The target is the putative lipid-transfer protein DIR1 from Arabidopsis thaliana.

Target sequence: AIDLCGMSQDELNECKPAVSKENPTSPSQPCCTALQHADFACLCGYKNSPWLGSFGVDPELASALPKQCGLANAPTC

Starting antibody Fv, with VH and VL each numbered sequentially: VH: QVQLQESGPGLVKPSQTLSLTCSFSGFSASNSFFIVGWIRQPSGKGLEWLAHIDGADDKYYNPSLKSRLTISKDTSKNQVSLKITSVTAADTAVYFCAHLEVEHLAFAYWGQGTLVTVSS VL: DIQMTQSTSSLSASVGDRVTITCRASQSVEKYLNWYQQKPGKAVKLLIYYASRLASGVPSRFSGSGSGTDYTLTISSLQQEDFATYFCQQDRSSPLTFGQGTKLEIK

This is the structural model for those sequences.
């Protein structure tokens, strides 16, 4: 597959500033649009992955991102 | 098309420093999801992860070897290097570099490997 | 460190057989478990990631399963090109560790 859980590398890059450990920002509209087609159950499987650290991702911010985008039906990890 | 190629000295004498280079194409060392790692395999034995480096230049080492390892990258050349100091015969192995693909969160692309023999 | 054990080092089988290779972790790896195929003279190939997800370009006769500490790789109908050595690998915690390998040989 060319995506992770329904998100392309470009879409993941768009969301990355909103989930970064350093200087996180509010999610951009393109990030929130991309999350509308993401497979959240799939993404929840990676919440404890050590690779998140290598990408500079804060797992707490990543878990909160769907709610920040107003996606009320996102599953709780 | 992702490709990786290892290069190394072939033969190294005990107590010397082993230097390896991974040259790659089809992805960039400046990519925000960049990870390249080094894995080795002694003859007839299993695989041992040595180190990896990410796009932010953070470095991660196998603790059992950490005091002897240095990983670095040259973003402009799309190269990652590994040095192992004070080598012994136990460091004789095939050395692989591998790219972690964010879409799998796994080492999806490996080089063919380069044999390094530590011998007098 | 999480030790990965493949209790069978060598397995003989015939084309068409169903083959199962097992991998046990010394503590739970929470499905952060990959399977690789290695053939002499060729680059290592990722087969399965996250315990059960098939990597791009891998034939559907390969499947993975398991959770916690116990994981399996299954080849549903063995083909000539499947004779290789198979490694499991965990990426739940550092250091990343591999099983010792299971060599699958033609009978």
């Amino acid at each position: 597959a060319i995506d992770l859980c329904g998100m392309s590398q470009d879409e993941l890059n768009e969301c990355k500033p909103a989930v970064s450990k350093e200087n996180p920002t509010s999610p951009s509209q393109p990030c929130c649009t991309a999350l509308q087609h993401a497979d959240f159950a799939c993404l929840c499987g990676y919440k404890n992955s050590p690779w998140l650290g290598s990408f500079g991702v804060d797992p707490e911010l990543a878990s909160a991102l769907p709610k920040q985008c107003g996606l009320a039906n996102a599953p709780t990890c | 098309q992702v490709q990786l190629q290892e290069s190394g000295p072939g033969l190294v004498k005990p107590s010397q420093t082993l230097s390896l280079t991974c040259s790659f194409s089809g992805f960039s060392a400046s990519n925000s999801f960049f990870i390249v790692g080094w894995i080795r395999q002694p003859s007839g034995k299993g695989l041992e992860w040595l180190a990896h480096i990410d796009g932010a230049d953070d470095k991660y080492y196998n603790p059992s070897l950490k005091s002897r390892l240095t990983i670095s990258k040259d973003t402009s050349k799309n190269q990652v290097s590994l040095k192992i100091t004070s080598v012994t015969a136990a460091d004789t192995a095939v050395y692989f570099c591998a790219h972690l693909e964010v879409e799998h969160l796994a080492f999806a692309y490996w080089g063919q490997g380069t044999l390094v023999t530590v011998s007098s | 460190d999480i030790q990965m054990t493949q209790s069978t080092s060598s397995l003989s089988a015939s084309v068409g057989d169903r083959v199962t290779i097992t991998c046990r972790a010394s503590q739970s790896v929470e499905k952060y478990l990959n399977w690789y195929q290695q053939k002499p003279g060729k680059a290592v190939k990722l087969l399965i990631y996250y315990a059960s997800r098939l990597a791009s370009g891998v034939p559907s006769r390969f499947s993975g399963s398991g959770s916690g500490t116990d994981y399996t790789l299954t080849i549903s109908s063995l083909q000539q090109e499947d004779f290789a050595t198979y490694f499991c690998q965990q990426d739940r915690s550092s250091p990343l560790t591999f099983g010792q390998g299971t060599k699958l040989e033609i009978k």

Nothing here is measured: every structure and every effect on binding is a model's prediction.

## Variant 1

The changes are VH L105G, VL Y32F and VL R53K. VH L105 rests against target Y46, W51 and F55. VL Y32 hydrogen-bonds to the target backbone at G45, N48 and S49, and VL R53 bonds to target Y46.

In predicted binding, the starting design has a large advantage. VH G105 makes only a backbone hydrogen bond to target W51, and both VL positions lose their hydrogen bonds. Stripping a leucine from three aromatic rings is plausibly costly, although this variant cannot separate the three changes.

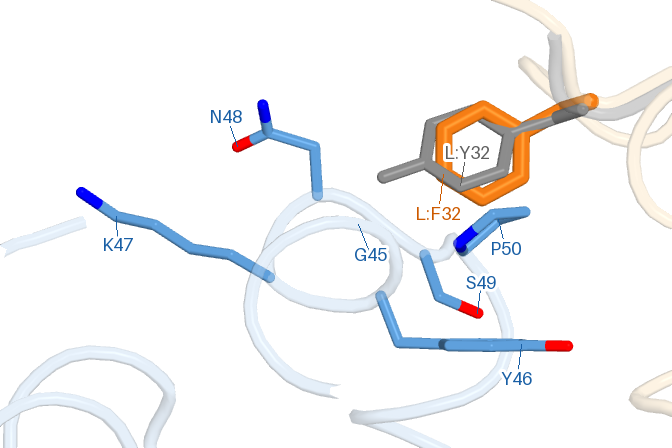
VL Y32F beside target G45 to P50, with the old side chain gray, the new one orange and target residues blue. Each close-up shows one of several predicted models, with close polar atoms joined by dashes; the text goes by what most predictions agree on, which may be fewer bonds.

## Variant 2

This variant combines VH F33Y, I35V and A56S. VH F33 lies against target Q9, L12, N13, K16 and F55, and VH I35 against target W51, S54 and F55. VH A56 has no stable contact.

The changes are predicted to weaken binding. VH Y33 bonds to the backbone of target L12 but leaves Q9, VH V35 touches only target F55, and VH S32 loses its bond to target N13. The added hydroxyl may disturb a close fit against the helix.

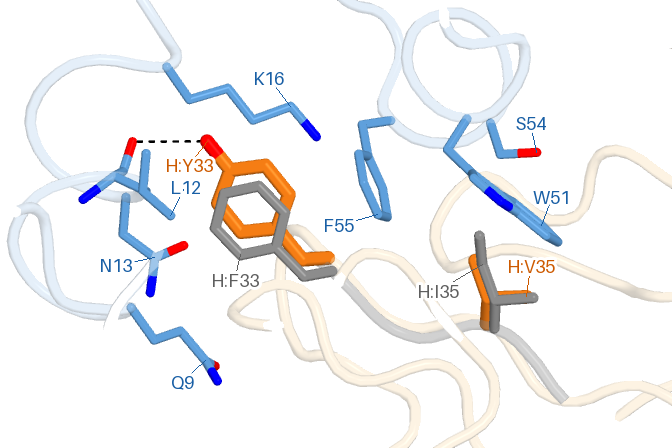
VH F33Y and I35V with target Q9, L12, N13, K16, W51 and F55.

## Variant 3

Here the changes are VH Y60T, V102H and L105V. VH Y60 grazes target G53 and S54, VH V102 contacts target Q9 and F55, and VH L105 meets target Y46, W51 and F55.

Changed this way, the binder is expected to bind far less strongly than the starting design. No reliable pose emerges, so new contacts cannot be read. A polar histidine and a shorter valine may both suit the surface around target F55 poorly.

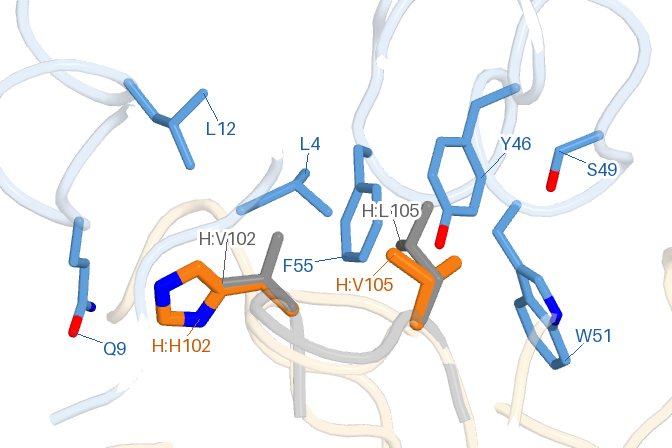
VH L105V and V102H with target Q9, Y46, W51 and F55.

## Variant 4

VH E103K reverses a charge in CDR-H3. The glutamate touches target I2 and D3 and hydrogen-bonds to Q9.

With this change, the modelled binder appears to bind less tightly. The lysine touches target D3, but its position no longer bonds to Q9, and VH N31, F33 and V102 also lose that target residue. Placing a positive charge near an aspartate apparently fails to repay those losses.

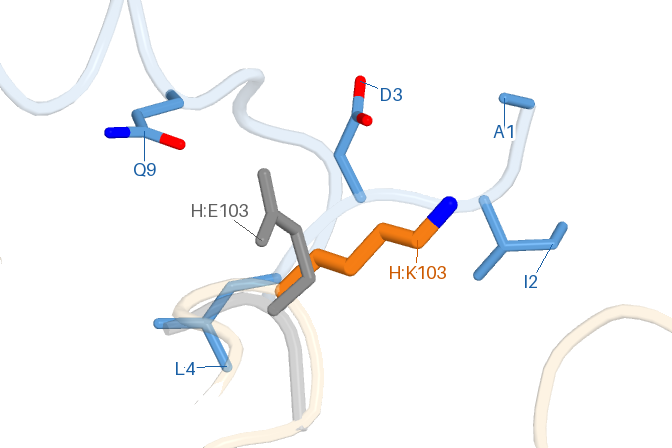
VH E103K with target I2, D3 and Q9.

## Variant 5

VH S32Y replaces a CDR-H1 serine that hydrogen-bonds to target N13 and, through its own backbone, to target K16.

Versus the best design so far, still the starting one, the variant is predicted to bind far worse. It cannot be placed on the target with confidence. A likely explanation is that a tyrosine ring has no room where serine sits close against the helix.

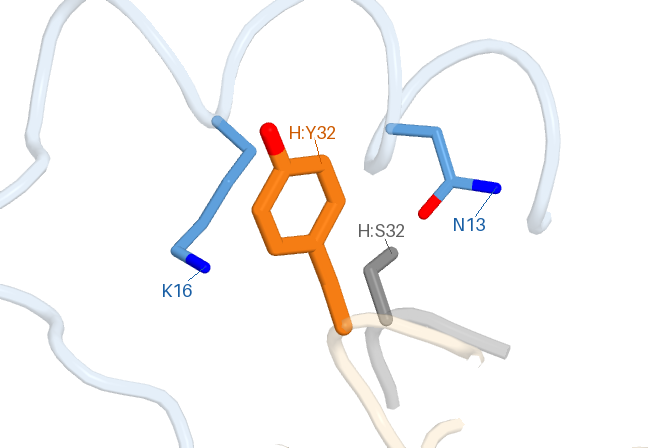
VH S32Y with target N13 and K16.

## Variant 6

VH I35V now comes with VL Y32F and R53K. VH I35 contacts target W51, S54 and F55, VL Y32 bonds to the target backbone at G45, N48 and S49, and VL R53 bonds to target Y46.

In predicted binding, the advantage goes to the variant, and all three changes are carried forward. VH V35 touches target W51, VL F32 lies on target Y46, N48 and S49, and VL K53 only grazes the target. These reduced contacts do not explain the gain. Since the same changes appear in variants 1 and 2, suspicion there shifts toward VH L105G and F33Y.

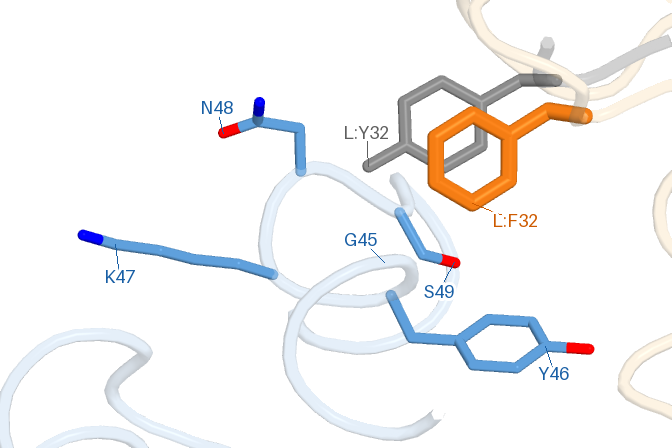
VL Y32F with target G45 to S49.

## Variant 7

The changes are VH E103K, VL K53R and VL S94L. VH E103 touches target I2, D3 and Q9 and bonds to the Q9 backbone. VL K53 brushes target C42 and Y46, while VL S94 has no lasting contact.

Together they weaken computed binding. VL R53 regains its bond to target Y46, but VH K103 makes only glancing contacts and VL L94 no steady ones. VH N31 and S32 lose their bonds to target Q9 and N13, suggesting a loosened hold on that helix, as in variant 4.

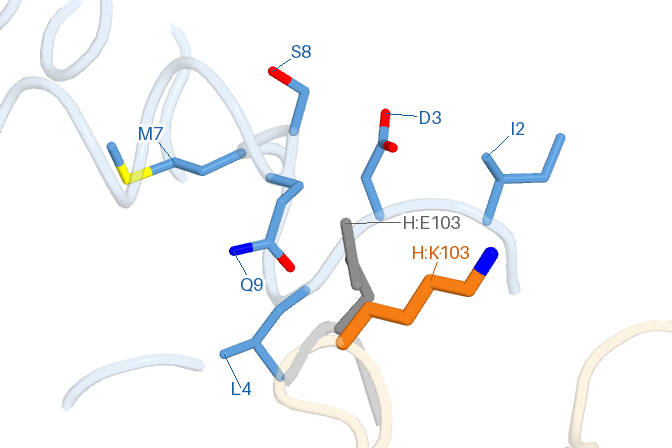
VH E103K with target I2, D3, L4 and Q9.

## Variant 8

This variant carries VH V36L, G55A and V102I. Of the old residues, only VH V102 has steady contacts, with target Q9, L12 and F55.

So changed, the binder is expected to bind about as strongly, and the changes are not kept. VH I102 touches the same three residues. Isoleucine seems to add little, and a new contact from VL R92 to target N48 comes alongside lost hydrogen bonds to target Q9.

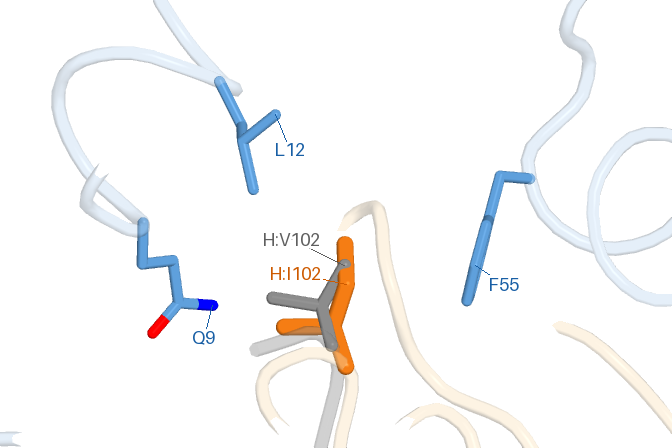
VH V102I with target Q9, L12 and F55.

## Variant 9

VH N31D and F33L are joined by VL S93T. VH N31 bonds to target Q9, VH F33 spans target L12, N13, K16 and F55, and VL S93 skims target P50.

With these changes, the binder appears to bind less tightly in the model. The pose shifts: VH D31 has no stable contact, VH L33 retains only target F55, and VH S32 loses both hydrogen bonds. New interactions, including a salt bridge from VH D58 to target K21, apparently cannot replace the grip of CDR-H1.

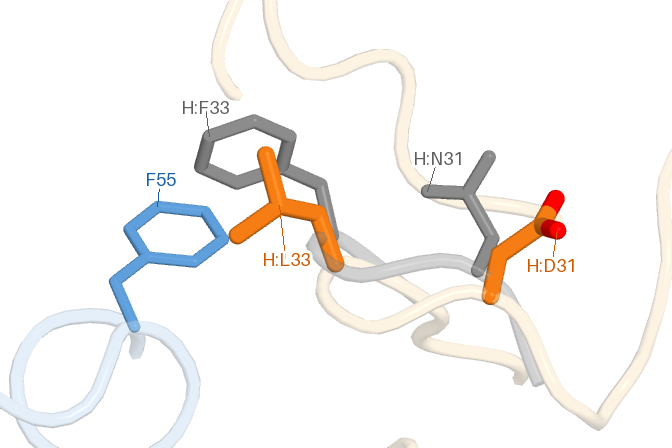
VH F33L and N31D with target F55, the old binder overlaid on the new pose.

## Variant 10

The changes are VH H104M, VL Y50L and VL K53L. VL Y50 rests on target G45 and Y46 and bonds to the G45 backbone. The other two touch the target only lightly.

Versus the best design so far, this variant is predicted to bind worse. VL L50 keeps target Y46 but loses G45, VH M104 grazes target Y46, and VL L53 has no steady partner. Losing the tyrosine's ring and hydroxyl is a plausible cause, though it is not tested alone.

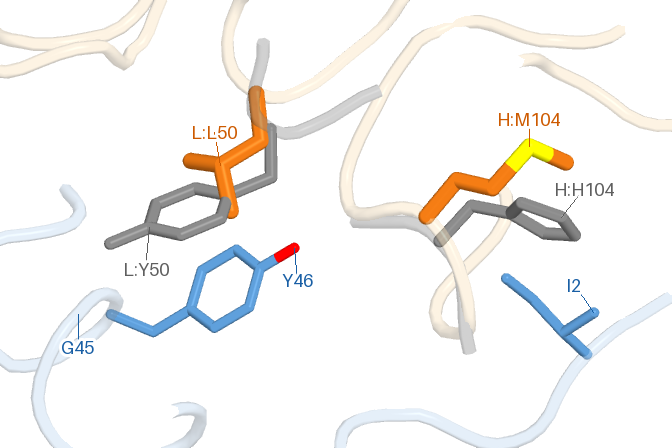
VL Y50L and VH H104M with target I2, G45 and Y46.

## Variant 11

VH V102L and E103K come with VL S94L. VH V102 contacts target Q9, L12 and F55, VH E103 contacts target I2, D3 and Q9, and VL S94 has no stable contact.

The predicted advantage lies with the variant, which becomes the best design so far. VH L102 keeps valine's partners and adds target L4, while VH K103 forms a backbone-to-backbone hydrogen bond with target D3. VL L94 has no steady contact.

Leucine may reach a hydrophobic spot that valine and isoleucine, both branched nearer the backbone, miss. VH E103K loses alone and in variant 7, so its effect may depend on this neighbor.

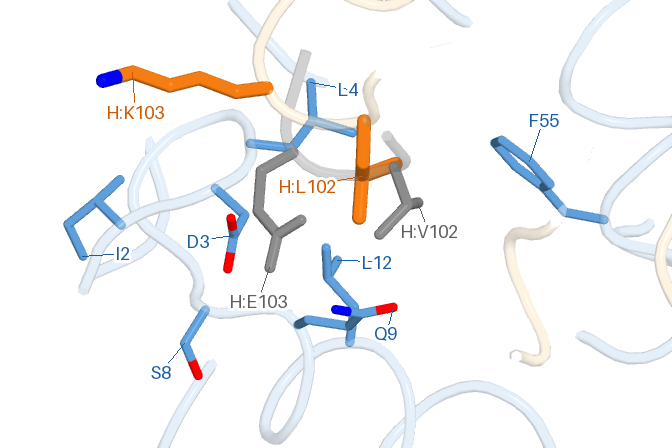
VH V102L and E103K with target D3, L4, Q9, L12 and F55.

## Variant 12

The single change is VL F32L in CDR-L1, where phenylalanine lies against target Y46, N48 and S49.

It is predicted to strengthen binding and is carried forward. Leucine keeps target Y46 and S49, while VL R92 now meets target N48 and VL L94 meets target P50. The smaller side chain may let CDR-L3 settle closer to the target.

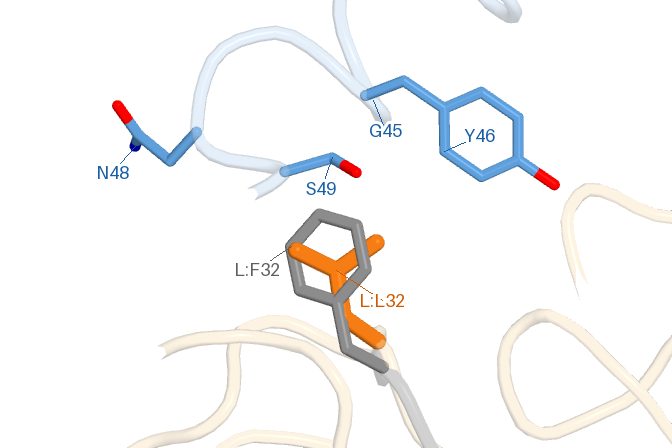
VL F32L with target G45, Y46, N48 and S49.

## Variant 13

This variant combines VH V36G, G55A and L105M. The first two positions lack stable contacts, and VH L105 sits against target Y46, W51 and F55.

With these changes, the binder is expected to bind about as strongly, and none is kept. VH M105 retains all three rings, adds target L4 and makes a backbone hydrogen bond to target W51, while VH H52 loses its bond to target S54. Methionine seems to fill this space adequately, where glycine and valine may fall short.

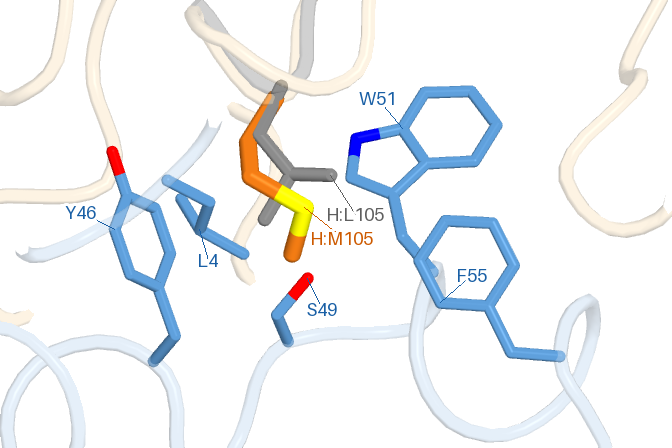
VH L105M with target L4, Y46, W51 and F55.

## Variant 14

The changes are VH D54T, VH F107V and VL L94S. The old residues contact target S54, W51 and P50, respectively.

The modelled binder now appears to bind less tightly. VH T54 and V107 keep their partners, but VL S94 only brushes target P50. VL D91 also loses its bond to target W51, and VH L102 leaves target L4. Smaller side chains around target P50 and W51 may loosen the fit.

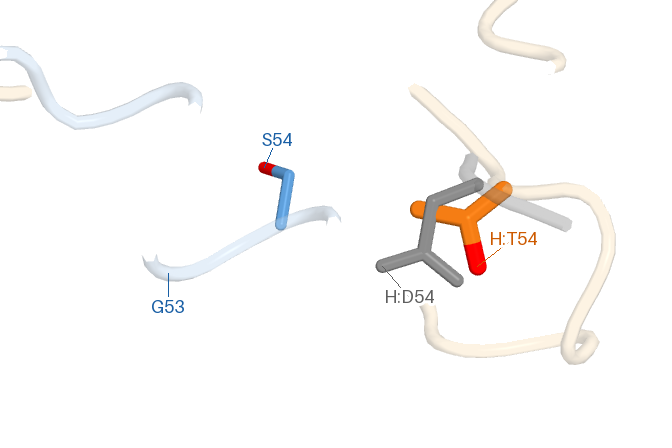
VH D54T with target G53 and S54.

## Variant 15

Here the changes are VH F33V, L100W and K103R. VH F33 bridges target F55 and the helix running through Q9 and K16. VH L100 contacts target W51 and F55, and VH K103 bonds to the backbone of target D3.

Versus the best design so far, predicted binding is far worse, with no trustworthy pose. Valine may be too small to replace the ring, and tryptophan too bulky beside target W51, but neither idea is tested separately.

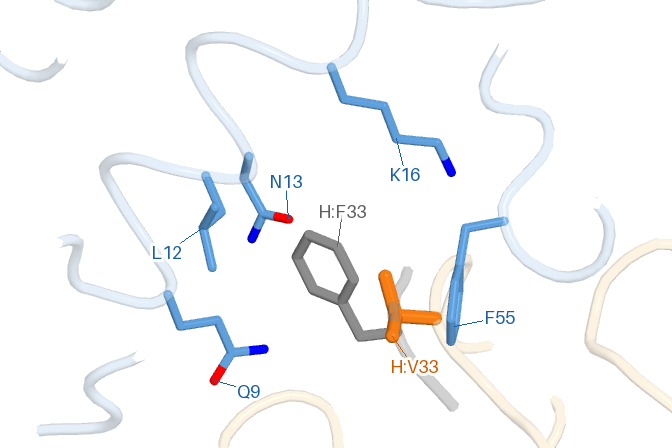
VH F33V with target Q9, L12, N13, K16 and F55.

## Variant 16

This variant carries VL L32W, D91L and S93T. VL L32 touches target Y46 and S49, VL D91 hydrogen-bonds to target W51, and VL S93 grazes target P50.

In predicted binding, the best design so far has a large advantage. The variant's pose is too uncertain to show contacts. Leucine's side chain cannot replace the aspartate's hydrogen bond, and tryptophan may crowd a position where leucine outranks phenylalanine.

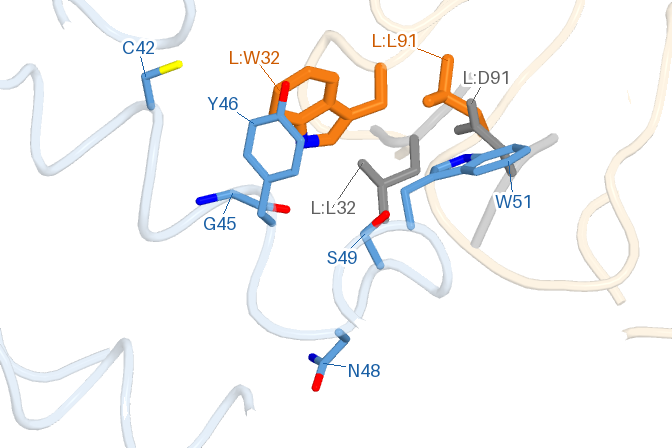
VL L32W and D91L with target Y46, N48, S49 and W51.

## Variant 17

VH V35I and D54Y are combined with VL S93M. VH V35 contacts target W51, VH D54 contacts target S54, and VL S93 lightly touches target P50.

The combination weakens computed binding. Yet VH I35 adds target F55, and VH Y54 adds both target F55 and a hydrogen bond to K16, while VL M93 remains peripheral. The contacts do not account for the loss, although variant 6 is also consistent with a preference for valine at VH 35.

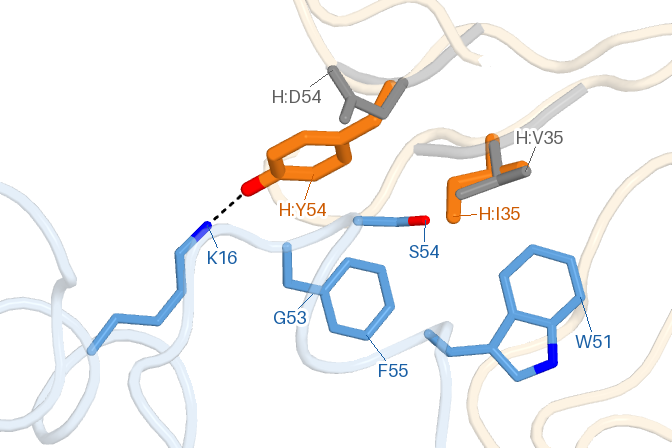
VH V35I and D54Y with target K16, W51, S54 and F55.

## Variant 18

VL R92Y replaces a CDR-L3 arginine that rests against target N48.

With this change, the binder is expected to bind about as strongly, and the arginine stays. Tyrosine makes the same contact, which suggests that the positive charge matters little here.

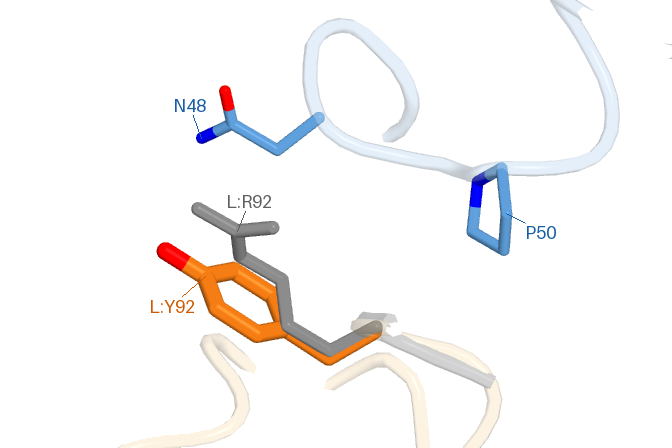
VL R92Y with target N48 and P50.

## What the predictions favor

The best design overall is variant 12, predicted to bind far better than the starting design and with a confidently modelled interface. It carries VH I35V, V102L and E103K, and VL Y32L, R53K and S94L.

Final sequence: VH: QVQLQESGPGLVKPSQTLSLTCSFSGFSASNSFFVVGWIRQPSGKGLEWLAHIDGADDKYYNPSLKSRLTISKDTSKNQVSLKITSVTAADTAVYFCAHLELKHLAFAYWGQGTLVTVSS VL: DIQMTQSTSSLSASVGDRVTITCRASQSVEKLLNWYQQKPGKAVKLLIYYASKLASGVPSRFSGSGSGTDYTLTISSLQQEDFATYFCQQDRSLPLTFGQGTKLEIK

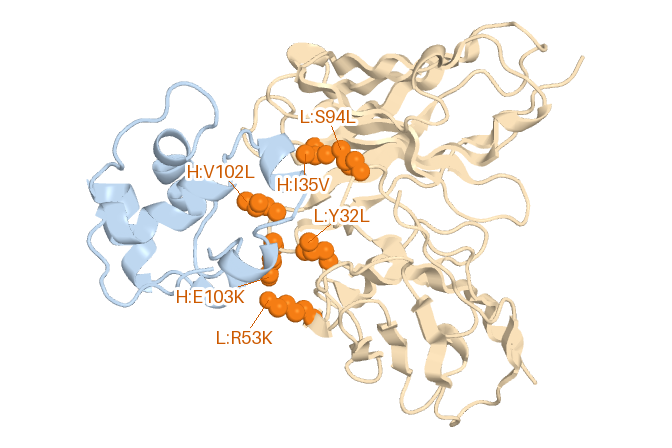
The final complex, with the target pale blue, the binder pale orange and side chains that differ from the start as orange spheres.

The predictions favor hydrophobic cover over target Y46, W51 and F55. VH L105 touches all three, and methionine appears tolerable there. VH V35, L100 and F107 and VL L96 surround target W51, while VL D91 supplies its hydrogen bond. Beside target Y46, the favored residues are tyrosine at VL 50 and leucine at VL 32, where leucine beats phenylalanine in a direct comparison.

Along the target helix from Q9 to K16, the predictions favor small hydrogen-bonding residues at VH 31 and 32 and phenylalanine at VH 33. Leucine at VH 102 extends the packing to target L4, and lysine at VH 103 is favored only in its company.

They argue against a bulky ring at VH 32. Less directly, because those changes come in groups, they also argue against shrinking VH 33, 105 or 107, putting tryptophan at VH 100 or VL 32, and removing the aspartate at VL 91. Side chains sized to their sites appear to matter more than added contacts.